The target was a bacterial nucleotidyl transferase domain-containing protein.

Target sequence: MQVVILAGGKGLRLREAIKDLPKPMAPVSERPFLEYLIMQLAWWGMTEIILSTGYRSDQIQSYFDDGKRWGVNISYSIEAELLGTGGAIKKASELIKEESFIAMNGDSFLELDFEEFISFSKYKGAAAVLALTSVEDTTRYGSIEIDDNNLITKFSEKGKNGKGLINGGVYFFNTEVIKTFPDGKFSVEKDVFPGLIAKRLYGMRSEGFFIDIGLPQDYLDLCNHPDRLLIGAKVLTIRKEPSL

Starting minibinder sequence: SIRELEIKIKEIIAEIKELIKMLKKVKGKSPEDKKLIKELKIEIRRRSLLLFFKTFEYNEEVKKAQ

Modelled complex:
């Protein structure tokens, strides 16, 4: 399974040392945030990785090179101009050799069972699948509604209160769906997904840890608790069998 | 440090072994037992991923010392 990581974002404007870095290169525990995404993929055996780069692509390439250090194979899809999420995926898809692929945001981390996600996506015969995560308050996120068969039926704009499902930043695509993508600069969320609603666009819930470092306060909180990227922060309490 | 990573790796391995032991003790097919099995498998997976990351860090520190 080939994986496209969208790593074209500009840096966080929080500190002099990080304002000139691409956002995925923001340090967490002295490693780039993107390194944690790659290590999760390596553990799942998804070793064919395409980095879609734009802003300061030279820094990303200098650090990750061909991916051998992590036991993966990294190729680069370099944007001379910003193409948006959809345009970046379309350009990177020129390197896709398989009937399906994973795309993911380079500025968020979702703890995800990738074997389950891929199996679910293929079983549905989906055009696309979004990994979904639950949040207690959708004020800062657009929310997503699914039916009893996991078909996505609605995208709602952010600013609503209350618990909801949001985009977890990991996508499965049937490669043929790329033929329906427009040319040039566009957003996958605004310009592609709405045309797939109530058709072959599905959502799969994930209970894993999620964070979006595109939100500066969330990045700072992560820097104070970096162990969250490795395994959820919680120790399991397991009920033992009752004594007889 | 290399020593700190060795200690952490041993701790994670011991936790995985204990979780596997607990998983083997779950007998039934009740909804409660099925939920417990799922939870134990998730925790084993999480610790296996952590073990992978810590082993990667350990191997890098060993290379630097050579």
């Amino acid at each position: 399974m080939q994986v496209v990581i969208l790593a074209g974002g500009k840096g966080l404007r929080l500190r002099e040392a990080i304002k000139d870095l691409p956002k995925p290169m923001a340090p967490v525990s002295e490693r780039p945030f993107l390194e944690y995404l790659i290590m999760q993929l390596a553990w799942w055996g998804m070793t064919e990785i395409i980095l879609s780069t734009g802003y300061r692509s030279d820094q990303i390439q200098s650090y990750f090179d061909d991916g051998k250090r992590w036991g993966v194979n990294i190729s680069y899809s370099i944007e001379a101009e910003l193409l948006g999420t959809g345009g970046a995926i379309k350009k990177a898809s020129e390197l896709i050799k398989e009937e399906s692929f994973i795309a993911m945001n380079g500025d968020s981390f979702l703890e995800l069972d990738f074997e389950e996600f891929i199996s679910f996506s293929k079983y549905k015969g989906a055009a696309a699948v979004l990994a979904l995560t639950s949040v207690e308050d959708t004020t800062r996120y657009g929310s997503i509604e699914i039916d009893d068969n996991n078909l996505i039926t609605k995208f709602s704009e952010k600013g609503k209160n209350g618990k909801g499902l949001i985009n977890g930043g990991v996508y499965f695509f049937n490669t043929e769906v790329i033929k329906t993508f427009p040319d040039g600069k566009f957003s996958v969320e605004k310009d592609v997904f709405p045309g797939l609603i109530a058709k072959r666009l599905y959502g799969m819930r994930s209970e894993g840890f999620f964070i979006d470092i595109g939100l500066p306060q969330d990045y700072l909180d992560l820097c104070n608790h970096p162990d969250r990227l490795l395994i959820g922060a919680k120790v399991l309490t397991i009920r033992k069998e009752p004594s007889l | 440090s290399i020593r700190e990573l060795e200690i952490k790796i041993k701790e994670i391995i011991a936790e995985i072994k204990e979780l596997i032991k607990m998983l083997k003790k779950v007998k039934g097919k009740s909804p409660e037992d099925k939920k417990l099995i799922k939870e134990l498998k998730i925790e084993i997976r999480r610790r296996s991923l952590l073990l992978f990351f810590k082993t990667f860090e350990y191997n890098e520190e060993v290379k630097k010392a050579q």

Every structure and outcome described here was predicted by computation, and nothing was measured.

The first design carried E43F, in the binder's second helix, and scored below the starting sequence. The glutamate had only grazed K234 and L236, in a loop near the end of the target chain, whereas the phenylalanine settled against L236. An aromatic ring beside a leucine is a reasonable hydrophobic pairing, so the contacts did not explain the decline. One possibility is that this position stayed partly exposed to water, which suits a charged side chain. The starting design remained the parent sequence, the one on which further changes were made.

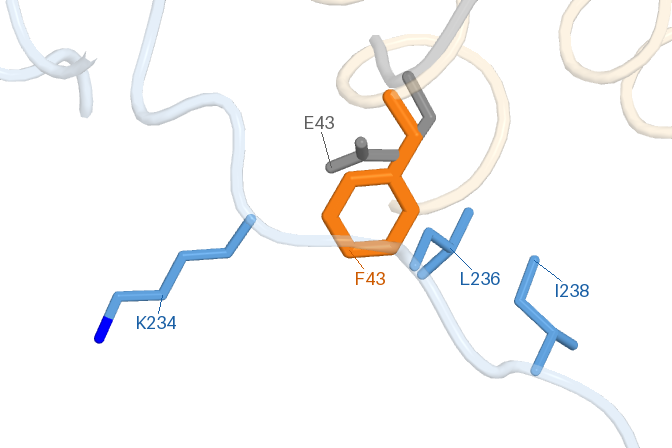
The binder's E43F change, with the old side chain in gray, the new one in orange, and target residues K234, L236 and I238 in blue. In every panel, a dashed line is a polar contact in that particular model; some don't hold up in repeat predictions, and the text doesn't count them.

L19F, in the first helix, was predicted to be tolerated, scoring about level with the parent sequence. The leucine had made glancing contact with target L236 and I238. The larger phenylalanine rested against I238, and binder E39 picked up a contact with target L236. Extra packing along this loop apparently added little, and the change was not kept.

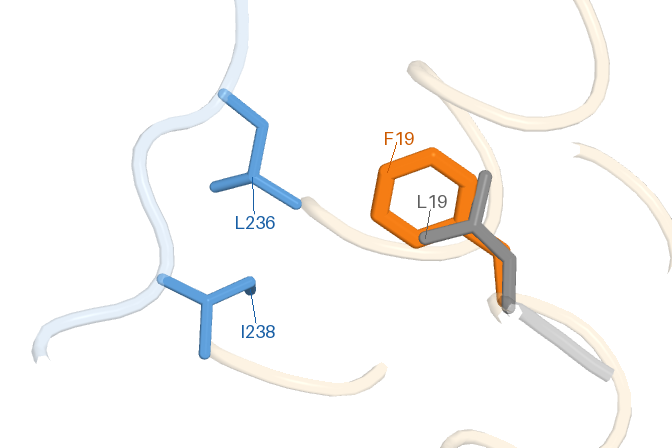
L19F on the binder, shown with target residues L236 and I238.

With R45H, in the second helix, the design scored far below the parent sequence. The arginine had lain against target W43 and W44 while forming a salt bridge with target D113. Arginine suits such a site because its long chain and flat, positive tip can cover aromatic rings and still reach a carboxylate. With histidine, the binder could not be placed on the target with any confidence. Being shorter and mostly uncharged, histidine probably could supply neither the reach nor the charge, and R45 stayed.

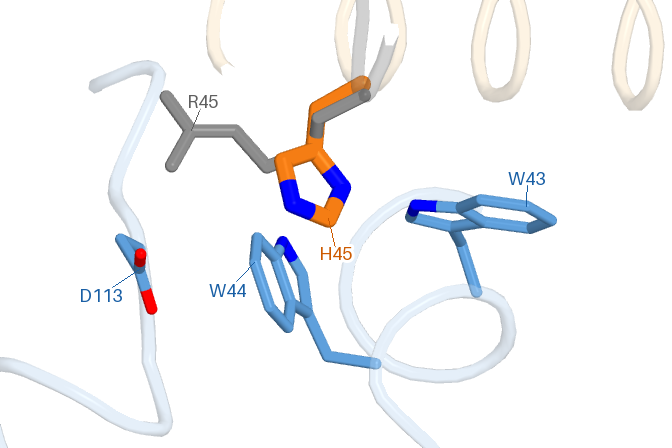
Binder change R45H beside W43, W44 and D113 of the target.

F53R was predicted to be severely damaging. Two turns further along the same helix, the phenylalanine had nestled against target M39 and L230, hydrophobic residues that are distant in sequence but neighbors in the fold. The arginine variant yielded no reliable bound arrangement, so its contacts could not be read. The likely cost was that of pushing a charge into a greasy patch while removing the ring that had covered it. The change was discarded.

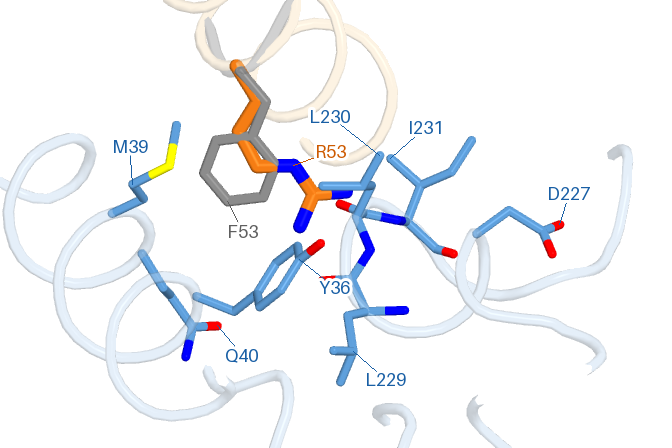
The F53R variant laid onto the earlier design's pose, among target residues including Y36, M39, Q40, L230 and I231.

The design with F56Y scored far below the parent sequence as well. Binder F56 had sat among target M39, R69 and W70, where a sulfur-containing chain, an arginine and an indole all offer surfaces for an aromatic ring. Tyrosine adds only a hydroxyl group, yet the prediction no longer settled on a trustworthy complex. The site may have lacked either room for that group or a hydrogen-bond partner to replace the water it would shed. Phenylalanine was retained.

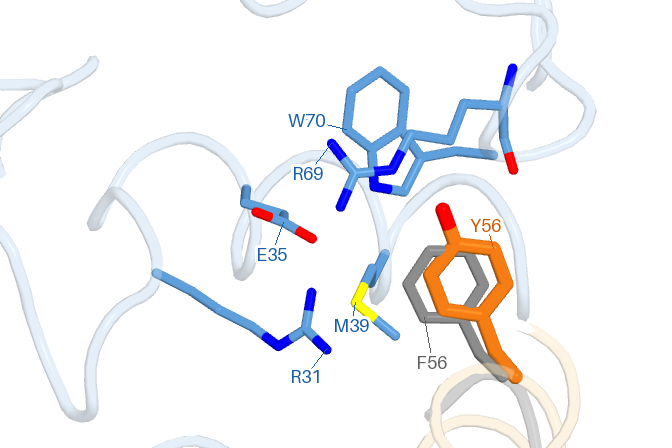
F56Y overlaid on the earlier design's pose, with target residues R31, E35, M39, R69 and W70.

E43I was predicted to be damaging. In place of the glutamate's light touch on target K234 and L236, the isoleucine leaned on target V235. As with phenylalanine at this position, a new hydrophobic contact came with a poorer result. That two differently shaped side chains fared alike suggested that losing the glutamate, with its charge and its affinity for water, mattered more than what replaced it. The parent sequence stood.

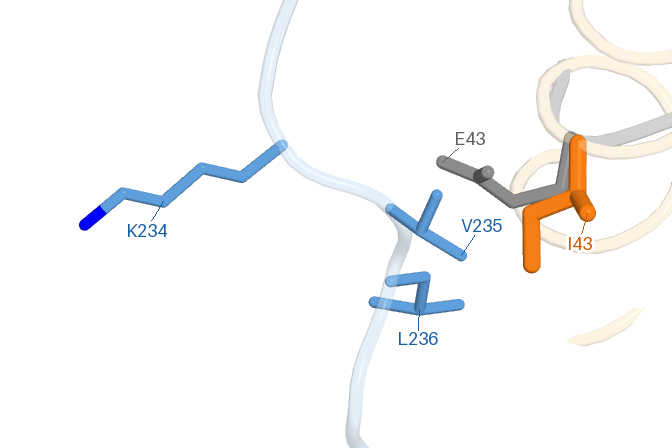
E43I on the binder, next to target K234, V235 and L236.

E39K, a charge reversal in the second helix, scored about the same as the parent sequence. Neither the glutamate nor the lysine held a consistent contact with the target. Both residues are comfortable on an exposed helix, which plausibly explained why the sign of the charge made so little difference here. The change was not carried forward.

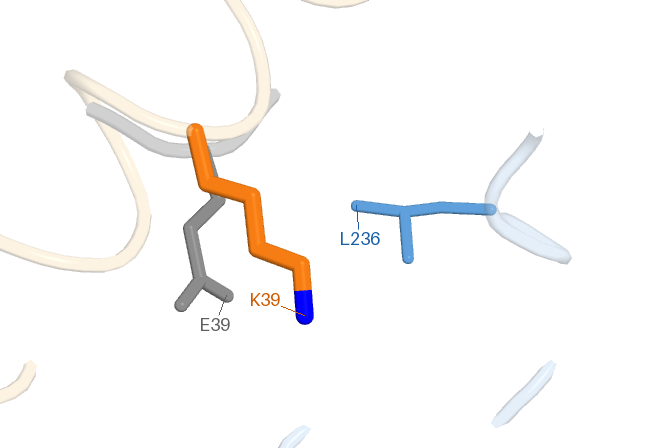
The binder's E39K change, drawn with target L236.

The next design, F56M, was predicted to be strongly damaging. It gave up the ring that had fitted against target M39, R69 and W70, and no dependable binding mode emerged. Methionine is hydrophobic, but it is flexible and has no broad, flat face. Read together with the tyrosine result, this implied that neither greasiness nor aromaticity alone was sufficient, and that the site favored phenylalanine's particular shape and nonpolar edge. F56 stayed in place.

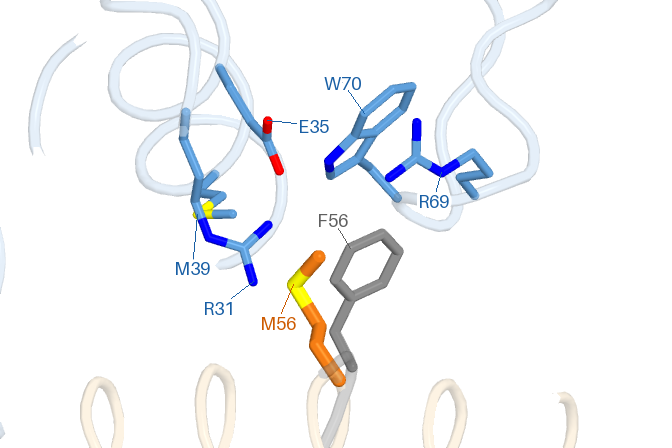
Binder change F56M amid R31, E35, M39, R69 and W70 of the target.

E57P scored far below the parent sequence. The glutamate had formed a salt bridge with target R31, and with proline the binder's placement became uncertain. Proline removes the negative charge, but it also lacks the backbone amide hydrogen that a helix needs and tends to introduce a kink. Directly beside binder F56, such a distortion could have disturbed much more than the ion pair. This design alone could not separate the two effects, and it was set aside.

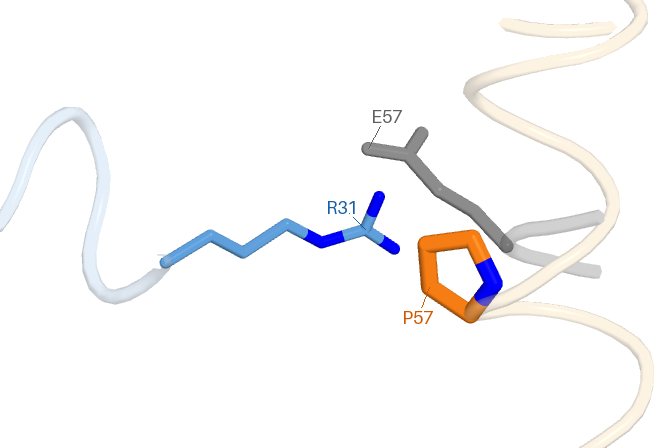
E57P on the binder, shown with target R31.

L50A was predicted to be tolerated, with no clear gain or loss. The leucine, in the second helix, had been in contact with target I231, while the alanine merely brushed target L230. Trimming a hydrophobic interface residue often carries a cost, so this leucine seemed to contribute little, or else alanine's strong preference for helices made up the difference. The parent sequence kept L50.

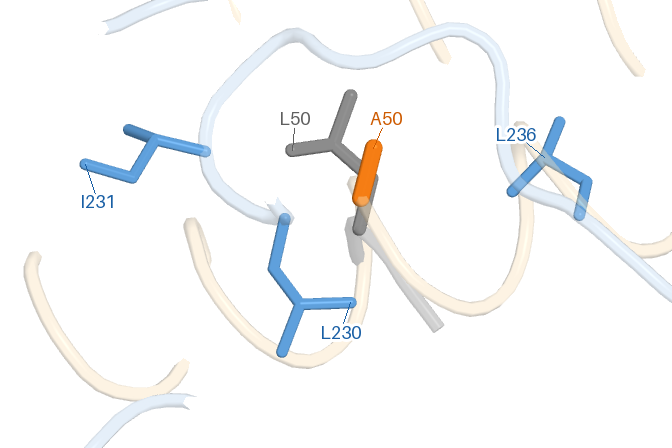
The binder's L50A change near target L230, I231 and L236.

I37K scored above the parent sequence. Position 37, early in the second helix, had no lasting contact with the target as either isoleucine or lysine. The differences appeared nearby, where binder K38 gained a salt bridge to target E207 and binder E43 came to rest against target V235. Any benefit was therefore probably indirect. Lysine is better suited to a helix and to solvent than the beta-branched isoleucine, and it may have helped this stretch present its other side chains. I37K was adopted into the parent sequence.

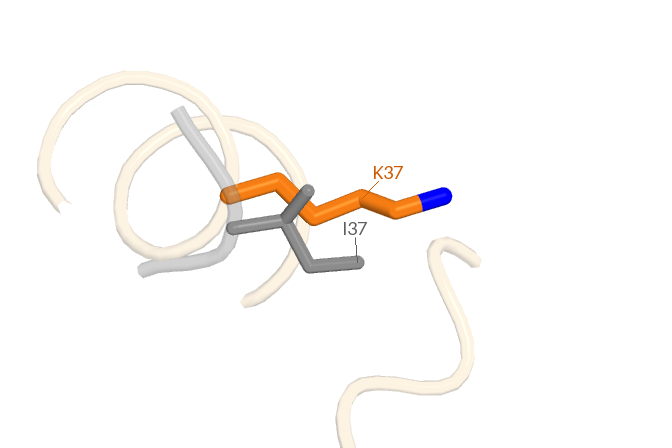
I37K on the binder, with no target residue close enough to be drawn.

On that background, E60L was predicted to be highly damaging. Near the far end of the second helix, the glutamate had formed salt bridges with both R31 and R69 of the target. The leucine variant gave no convincing docked structure. A carboxylate can offset the charge of neighboring arginines, whereas leucine offers them neither charge nor hydrogen bonds, so the change likely removed an anchor for this end of the helix. E60 was retained.

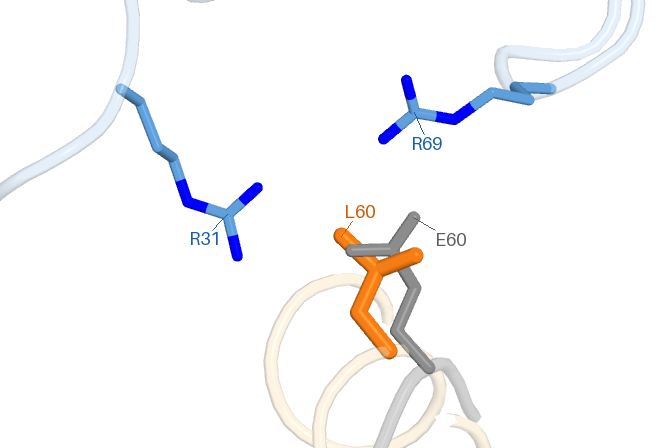
Binder change E60L beside target R31 and R69.

L49F was predicted to be advantageous. In the middle of the binding helix, the leucine had contacted only target W43. The phenylalanine kept that contact and extended to target M39, Q40 and L230, although binder E43 lost its contact with target V235. The larger ring appeared to fill space that leucine had left open, spanning from the target helix that bears M39 and W43 to the one that bears L230. The change joined I37K in the parent sequence.

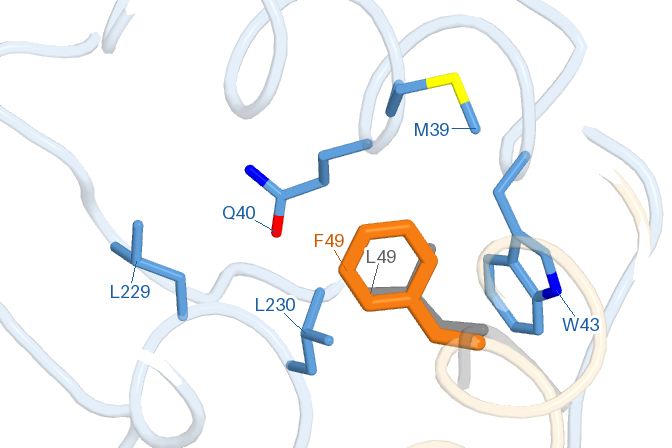
L49F on the binder, among target residues M39, Q40, W43, L229 and L230.

E43F was then made in the sequence carrying I37K/L49F, and it scored below that parent. Here the glutamate had lain against target L236, and the phenylalanine spread across target V235, L236 and I238. Elsewhere, binder M22 met target I238, binder R47 formed a hydrogen bond to the backbone of target G232, and the contact with target I231 passed from binder L50 to F49. This richer set of contacts did not account for the poorer outcome, which again hinted that hydrophobic packing on this loop was no substitute for the glutamate. The change was dropped.

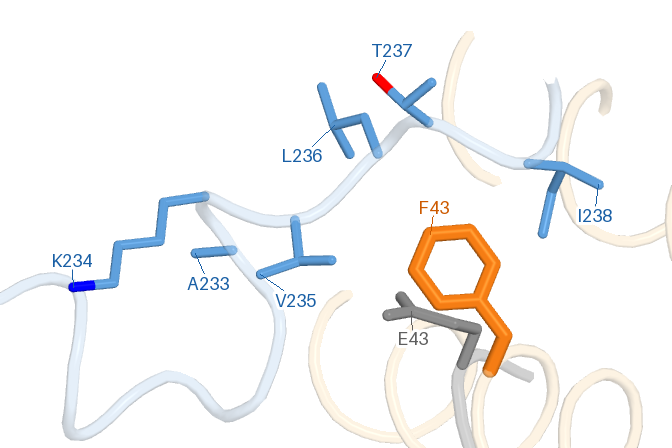
The binder's E43F change alongside the target stretch from A233 to I238.

The design with I42T scored below the parent sequence. Neither side chain at this second-helix position engaged the target in a sustained way, though target I231 again lost binder L50 and gained binder F49. The contacts gave no clear reason for the result. Threonine is smaller, more polar and less favorable in a helix than isoleucine, so it may have weakened the binder's own structure. I42 was kept.

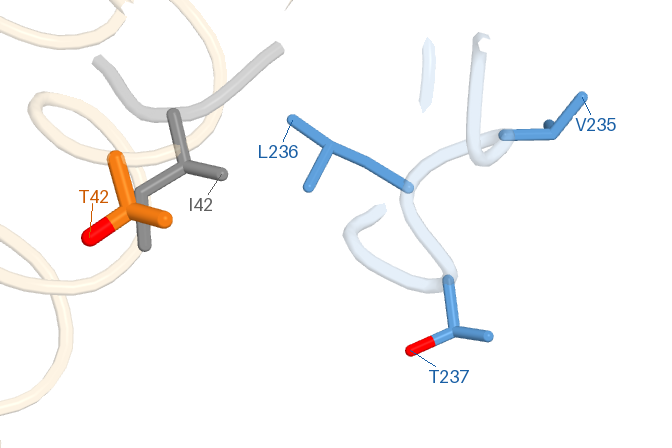
I42T on the binder, drawn with target V235, L236 and T237.

E57D was predicted to be damaging. The aspartate preserved the salt bridge with target R31, but the binder shifted on the target. Binder E60 lost its own bridge to R31, and binder F49 took over from L50 against target I231. Aspartate is one methylene group shorter than glutamate, so maintaining the ion pair may have drawn the helix into a less favorable position. The parent sequence was left unchanged.

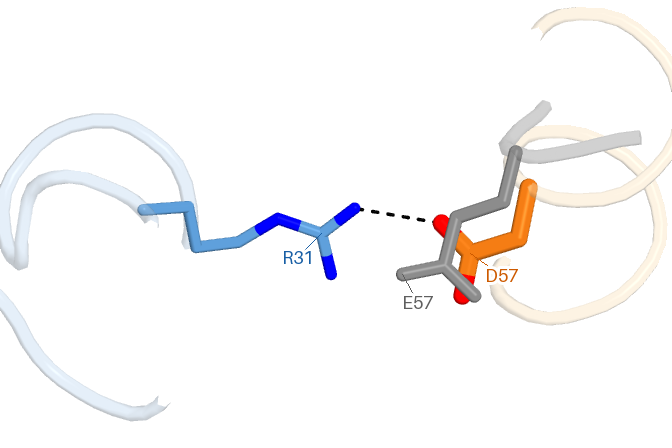
Binder change E57D next to target R31.

E57L also scored below the parent sequence. The leucine only skimmed target R31, so the salt bridge from this position was gone. The binder again moved, with its F49 replacing its L50 against target I231. Aspartate had offered charge without reach, and leucine offered bulk without charge, which suggested that the position needed both of glutamate's properties. Neither fell as steeply as proline had from its own parent, consistent with an added backbone penalty in that case. E57 stayed.

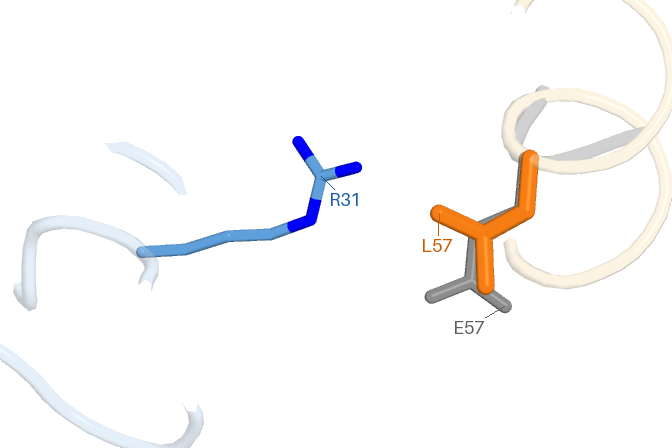
E57L on the binder, shown with R31 of the target.

The best design overall was I37K/L49F, which scored above the starting sequence and had a confidently predicted interface.

Final sequence: SIRELEIKIKEIIAEIKELIKMLKKVKGKSPEDKKLKKELKIEIRRRSFLLFFKTFEYNEEVKKAQ

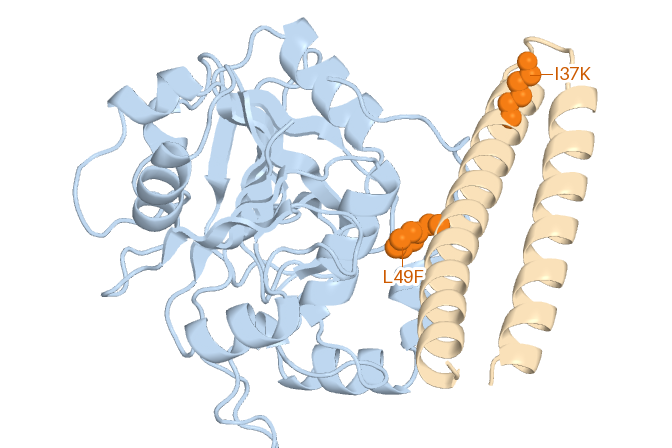
The whole final complex, with the target in pale blue, the binder in pale orange, and the changed binder side chains K37 and F49 as orange spheres.

Taken together, the predictions favored a binder that laid an aromatic face of its second helix over the target patch around M39, W43 and L230. Binder F49, F52, F53 and F56 formed that face. Phenylalanine was preferred to leucine at 49, to arginine at 53, and to both tyrosine and methionine at 56. Binder F52 was never varied, and neither were S48, with its backbone hydrogen bond to target W43, or R46, which paired with target E111, so their value rested on modelled contacts alone.

Around this core, the predictions favored long, charged side chains on the binder: arginine at 45 against target W43 and W44, glutamate at 57 for target R31, and glutamate at 60 for target R31 and R69. Away from direct contact, they preferred lysine to isoleucine at binder position 37 and isoleucine to threonine at 42, while positions 19, 39 and 50 accepted the substitutions tried. They disfavored a charge in the aromatic face, a proline in the binding helix, shortened or neutralized charged anchors, and hydrophobic replacements for binder E43, even when those made more contact with the target.